The target is a four-helix bundle protein from Candidatus Jorgensenbacteria. Its site is a largely helical surface, with aromatic and aliphatic side chains among charged and polar ones, and the binder is a 125-residue nanobody.

Target sequence: MQNTIFKLSKYKQILNVASELLRAKEWSNNQEMFQASLERALGLVDLLLTDPKWQDNYYFLLVLREEISKVYVKKQSIADMLKVL

Starting nanobody: QVQLVESGGGVVQPGRSLRLSCAASGSNVRILMMGWYRQAPGKQRELVASIVVARGLTNYADSVKGRFTISRDNSKNTMYLQMNSLKPEDTAVYYCYAFVRLSADPDTLDFGEYWGQGTQVTVSS

Predicted starting complex, target first:
């Protein structure tokens, strides 16, 4: 059994990514914890791109990954990204 | 919470066109992704077209590429599927799908996925 997250519905999978993004927002004053939360979110998105359930909707995951990446490299704030999402 | 209502289905001859509409109702929702699926008798539901709203990125099944166009009217919260050069194999029930953000509060992340009830498209003489 490689990944138990694949047992979750697409909705619950996105909630897991969202949880890491909200954690990143909570750590706005701690750069190390902020970056770690974003790295976990990016890792989850990359993992979801390998889940067959997303074959019809993978463009959504690619857009999500790009938006999180912009926050990670400081080209967008976490607050602005959460408003778009 | 959110209701998707399809319209525009019907019976048409091969080579003709139809335009399907999907109206999304519900206060203060933000649609993240929308799409059209179809299911023919005895077959599994399949993706026809989808759009990632924030970027306008569209995706089409190979069988409809070049014939069908998905679009949105942001002012009416309505999605369309323009179906040109219809073929008998396009006969199916067409379902509208949406993945939405349910809260306007930036500190509350809540999502939903919703399906319409379906509209029949029949392509025959």
């Amino acid at each position: 059994m490689q990944n138990t997250i694949f047992k979750l519905s697409k909705y619950k999978q996105i909630l897991n990514v969202a949880s890491e993004l909200l954690r990143a927002k909570e750590w706005s004053n701690n750069q190390e914890m902020f970056q770690a939360s974003l790295e976990r979110a990016l890792g989850l998105v990359d993992l979801l791109l390998t889940d067959p359930k997303w074959q019809d909707n993978y463009y959504f995951l690619l857009v999500l990954r790009e938006e999180i990446s912009k926050v990670y490299v400081k080209k967008q704030s976490i607050a602005d990204m959460l408003k778009v999402l | 919470q959110v209701q998707l209502v399809e319209s525009g289905g019907g019976v048409v001859q091969p080579g003709r066109s139809l335009r399907l509409s999907c109206a999304a109702s519900g206060s203060n929702v933000r649609i993240l992704m929308m799409g059209w699926y179809r299911q023919a008798p005895g077959k599994q539901r399949e993706l026809v077209a989808s759009i990632v709203v924030a970027r306008g990125l569209t995706n089409y099944a190979d069988s409809v590429k070049g014939r069908f166009t998905i679009s949105r009217d942001n002012s009416k919260n309505t999605m369309y599927l323009q179906m040109n050069s219809l073929k008998p194999e396009d006969t199916a029930v067409y379902y509208c799908y949406a993945f939405v953000r349910l809260s306007a509060d930036p500190d509350t992340l809540d999502f939903g996925e919703y399906w319409g009830q379906g509209t029949q498209v029949t392509v025959s003489s």

Residues are numbered sequentially along each chain, not by an antibody scheme. All structures and binding effects were computed rather than measured, and may be mistaken.

## Candidate 1: N59G

When N59G was introduced into the starting design, our first incumbent, predicted binding was greatly weakened. In CDR2, N59 had rested against target Y59, and with glycine there was no dependable model of the complex. Losing that contact or loosening the backbone could have been responsible.

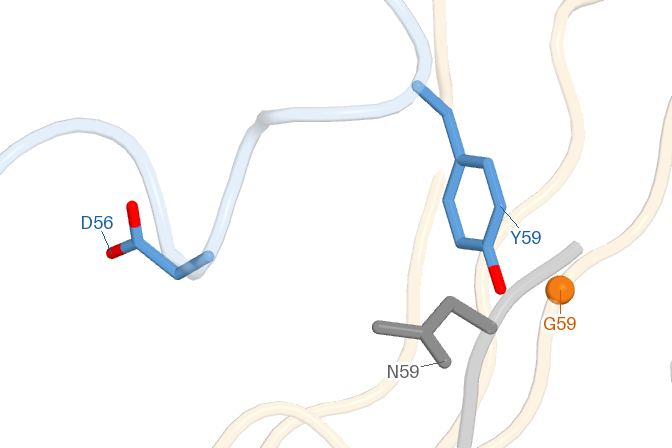
N59G near target D56 and Y59, with the old side chain in gray, the new residue in orange and target residues in blue. Only one of the repeated predictions is pictured each time, with dashes for its possible hydrogen bonds; the text goes by what most predictions agree on, which may be fewer bonds.

## Candidate 2: V52S

Versus the incumbent, V52S was predicted to bind far worse. This CDR2 valine had sat against target Y59, F60 and V63, and the serine variant could not be placed reliably. A small hydroxyl side chain was probably poor cover for that hydrophobic patch.

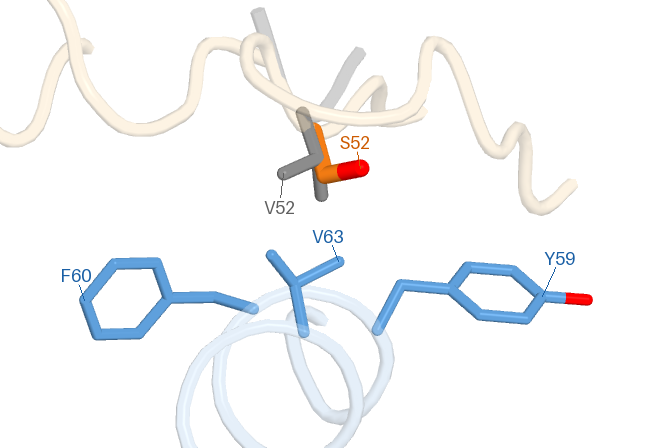
V52S beside target Y59, F60 and V63.

## Candidate 3: R55S

Modelled binding after R55S was far worse than the incumbent's. R55 in CDR2 had lain across target V63 and formed salt bridges with E66 and E67, despite the nearby positive charge of K70. Serine offers neither the reach nor the charge, which may explain why no convincing complex emerged.

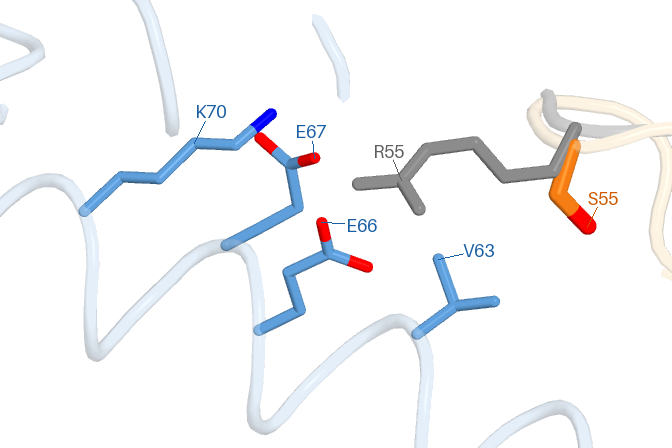
R55S with target V63, E66, E67 and K70.

## Candidate 4: P106L

With P106L, predicted affinity was retained. The CDR3 proline had only grazed target L82, whereas leucine settled against both L82 and K83. The added contact brought no evident benefit, and proline stayed.

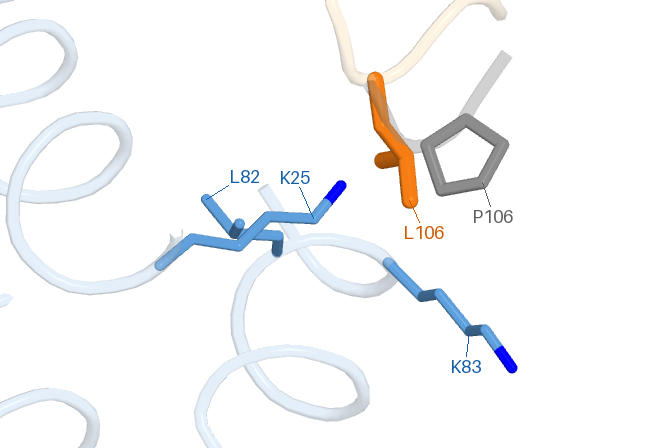
P106L near target K25, L82 and K83.

## Candidate 5: R55Y

Introducing R55Y sharply weakened predicted binding and left the binding mode uncertain. Tyrosine could in principle cover target V63, but could not replace the salt bridges to E66 and E67. Taken with serine, this suggested that the position needed positive charge more than bulk.

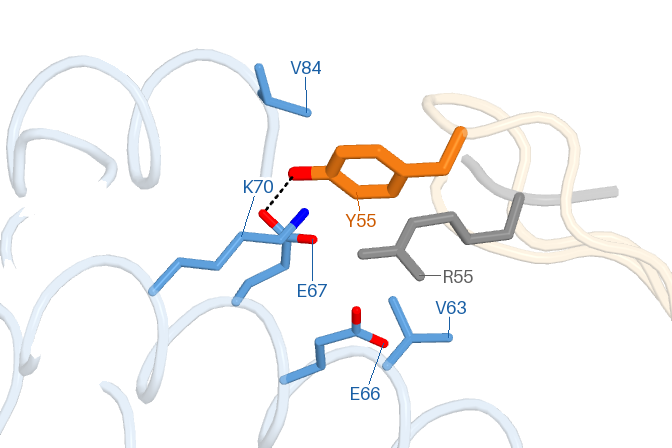
R55Y among target V63, E66, E67, K70 and V84.

## Candidate 6: S50I

Against the incumbent, S50I was predicted to bind much worse. S50 in CDR2 had made only marginal contact with target D56, and isoleucine gave no trustworthy arrangement. So light a contact hardly explained the loss, though a branched hydrophobe might have crowded the aspartate or the nanobody's own side chains.

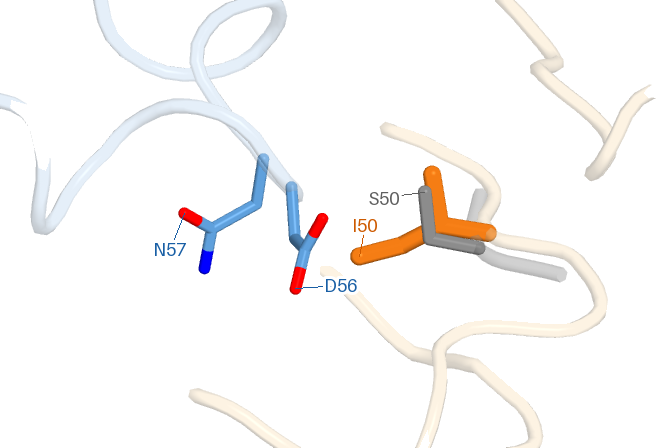
S50I near target D56 and N57.

## Candidate 7: R101L+L109V

Computed binding after R101L+L109V was far below the incumbent's. In CDR3, R101 had hydrogen-bonded to the backbone of target L82 and L85 and leaned on L85, while its loop neighbour L109 had covered target A18, L22 and L82. The variant had no well-defined placement. A leucine side chain cannot donate those bonds and valine has less reach than leucine, so either substitution, or both, could have done the damage.

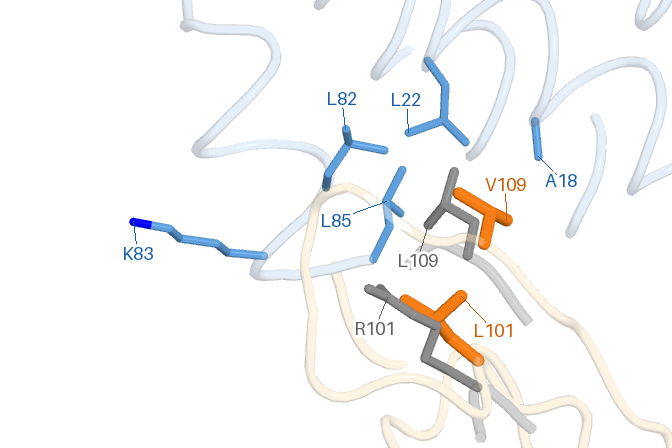
R101L+L109V with target A18, L22, L82, K83 and L85.

## Candidate 8: V52Y

Predicted affinity was greatly diminished by V52Y. Valine's fit against target Y59, F60 and V63 gave way to an uncertain complex. Since serine had also failed, the likeliest reading was a snug hydrophobic space, with serine too small and polar and tyrosine too large.

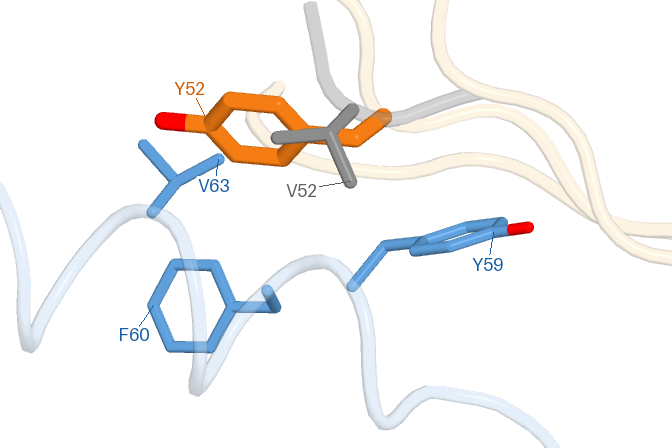
V52Y beside target Y59, F60 and V63.

## Candidate 9: T58V

When T58V was introduced, predicted binding was essentially unchanged. Threonine and the similarly shaped valine both just brushed target Y59, so this CDR2 hydroxyl seemed to matter little. The incumbent kept threonine.

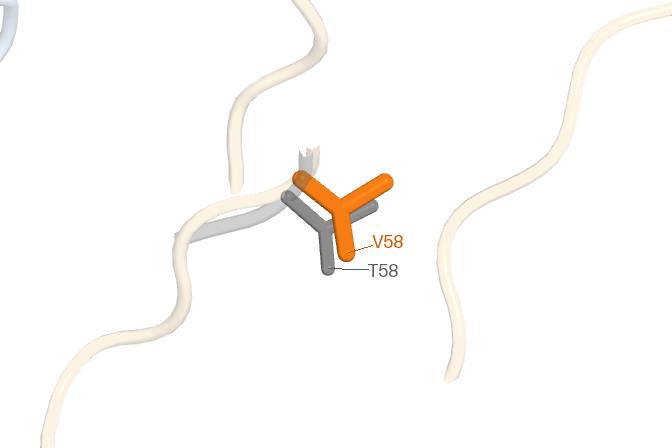
T58V, with no target residue close enough to be drawn.

## Candidate 10: L57I

Versus the incumbent, L57I was predicted to bind about equally well. The CDR2 leucine had skimmed target Y59 and V63, while isoleucine sat more firmly on Y59 alone. This looked like an even trade between similar hydrophobes, and it was not adopted.

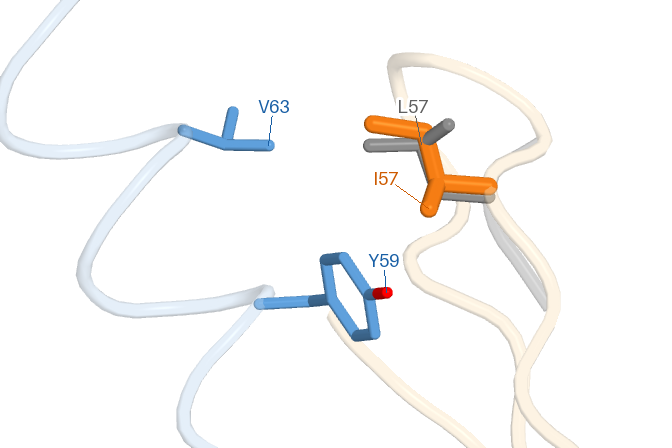
L57I near target Y59 and V63.

## Candidate 11: L57A

Modelled binding after L57A was worse than the incumbent's. Alanine kept a glancing contact with target Y59 but lost the one with V63. Given that isoleucine was tolerated, a larger aliphatic group probably gave useful cover here, even when loosely seated.

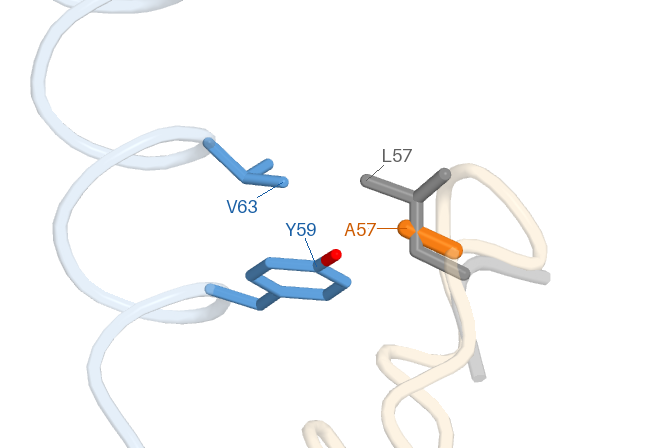
L57A near target Y59 and V63.

## Candidate 12: R30F

Predicted affinity held steady with R30F. The CDR1 arginine had hydrogen-bonded to the backbone of target K83 and L85; phenylalanine found no lasting partner, although binder L57 closed onto target Y59. Either those bonds contributed little or the new packing compensated. The starting design remained the incumbent.

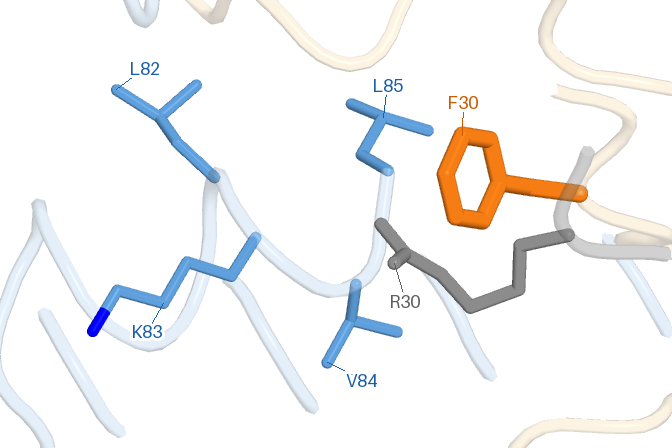
R30F beside target L82, K83, V84 and L85.

## Candidate 13: M33Q

Introducing M33Q improved predicted binding, and this candidate became the incumbent. The CDR1 methionine had lain against target N57 and F60, whereas glutamine hydrogen-bonded to N57 and the backbone of D56. An amide of similar length, able to both donate and accept hydrogen bonds, plausibly suited this polar target loop better.

The surroundings shifted too. Framework Y37 moved its hydrogen bond from target N57 to D56, binder Y97 gained one to N57, and binder L57 settled on target Y59. Packing was lost between binder L47 and target D56, and between binder F99 and target I14.

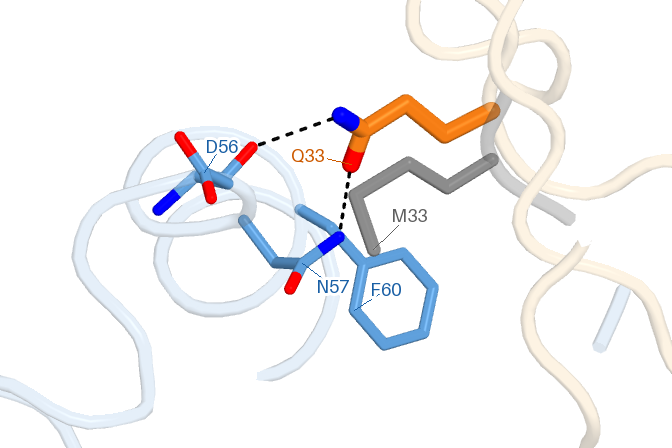
M33Q with target D56, N57 and F60.

## Candidate 14: D110F

Against the new incumbent, D110F was predicted to bind about as well, and was not kept. This CDR3 position exchanged a hydrogen bond to target Y11 for nonpolar contact with L15. Binder E113 picked up a hydrogen bond to target Y11, perhaps helping to balance the exchange.

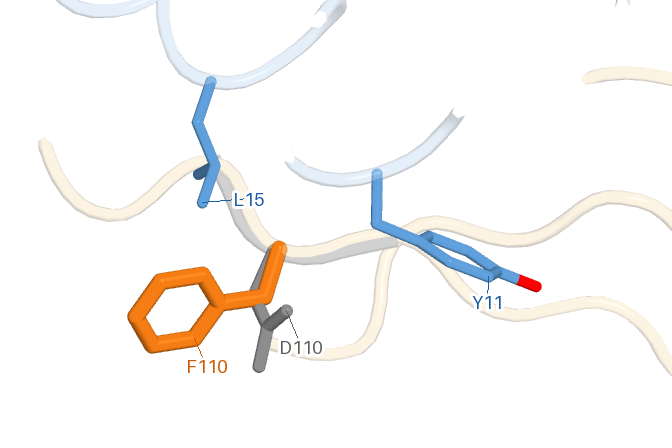
D110F near target Y11 and L15.

## Candidate 15: L32Y

Computed binding after L32Y was better than the incumbent's, so it was carried forward with M33Q. Both side chains at this CDR1 position lay against target F60 and L85, and the differences appeared elsewhere. Binder A54, L109 and F111 gained contacts with target V84, I14 and K10, respectively. Binder R30 and R101 lost their hydrogen bonds to the target's L85 backbone, and binder F99 left target W54. The larger ring may have reseated the interface, but no single contact explained the gain.

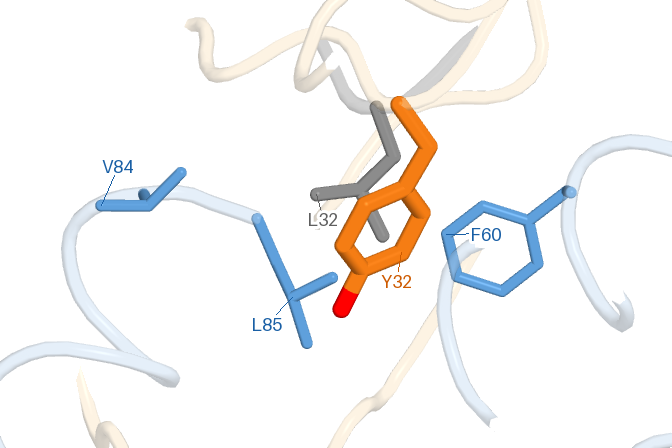
L32Y beside target F60, V84 and L85.

## Candidate 16: F111Y

With F111Y, predicted affinity stayed at the incumbent's level. The CDR3 ring remained against target K10, Y11 and I14 and added a hydrogen bond to the Y11 backbone, but lost contact with W54. Binder A54 also came away from target V84. Gains and losses apparently cancelled, and phenylalanine stayed.

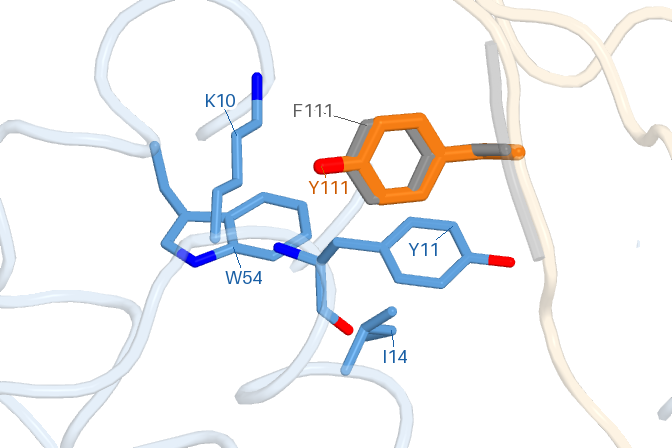
F111Y with target K10, Y11, I14 and W54.

## Candidate 17: Y32L+L109Y

When Y32L+L109Y was introduced, predicted binding improved, giving a new incumbent. Binder position 32 returned to leucine, still against target F60 and L85. In CDR3, L109 had been touching target I14, V17 and A18, whereas tyrosine spanned A18, L22 and L85. Binder R30 and R101 regained their hydrogen bonds to the target's L85 backbone, though R101 lost its bond to L82. Binder F99 moved from target N57 back to W54, and binder F111 left target K10.

This candidate differed from the earlier M33Q incumbent only by L109Y, so the tyrosine appeared beneficial alongside L32, perhaps because its ring bridged a target helix and the C-terminal leucine. Whether the reversion itself helped was unresolved, since the two tyrosines were never tried together.

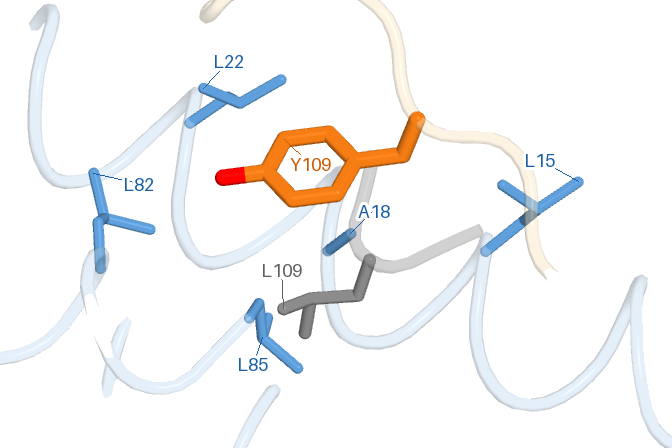
L109Y near target L15, A18, L22, L82 and L85, with the old binder laid onto the new pose.

## The resulting design

The best design overall was candidate 17, which carried M33Q+L109Y relative to the starting nanobody and was predicted to bind far better than it.

Final sequence: QVQLVESGGGVVQPGRSLRLSCAASGSNVRILQMGWYRQAPGKQRELVASIVVARGLTNYADSVKGRFTISRDNSKNTMYLQMNSLKPEDTAVYYCYAFVRLSADPDTYDFGEYWGQGTQVTVSS

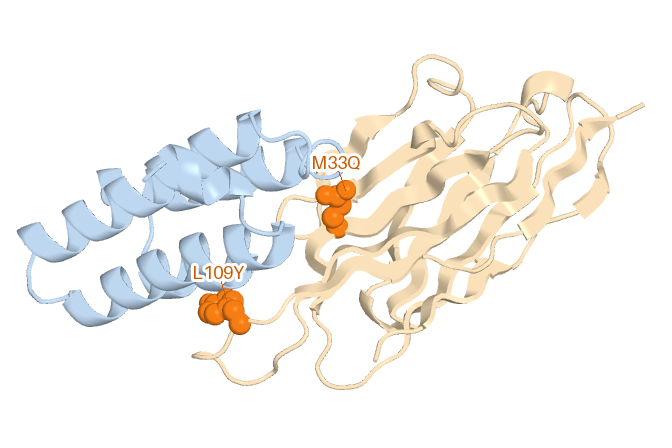
The whole final complex, with the target in pale blue, the binder in pale orange and the M33Q+L109Y side chains as orange spheres.

## What the target wants

The predictions favored hydrophobic cover on the target's helices and hydrogen bonds at its D56 and N57 loop. On the binder, that meant a compact valine at 52 against target Y59, F60 and V63, leucine or tyrosine at 32 against target F60 and L85, and aromatic rings at 109 and 111 along the target helix bearing I14, A18 and L22. At the loop they favored glutamine at binder position 33, supported by Y37 and Y97. In CDR2 they also favored keeping R55 opposite target E66 and E67, with N59 and a leucine or isoleucine at 57 beside target Y59.

They disfavored serine or tyrosine at binder positions 52 and 55, isoleucine at 50, alanine at 57, glycine at 59, and R101L+L109V as a pair. Positions 30, 58, 106 and 110 tolerated the substitutions tried without benefit, so an added contact alone was no reason to expect tighter binding.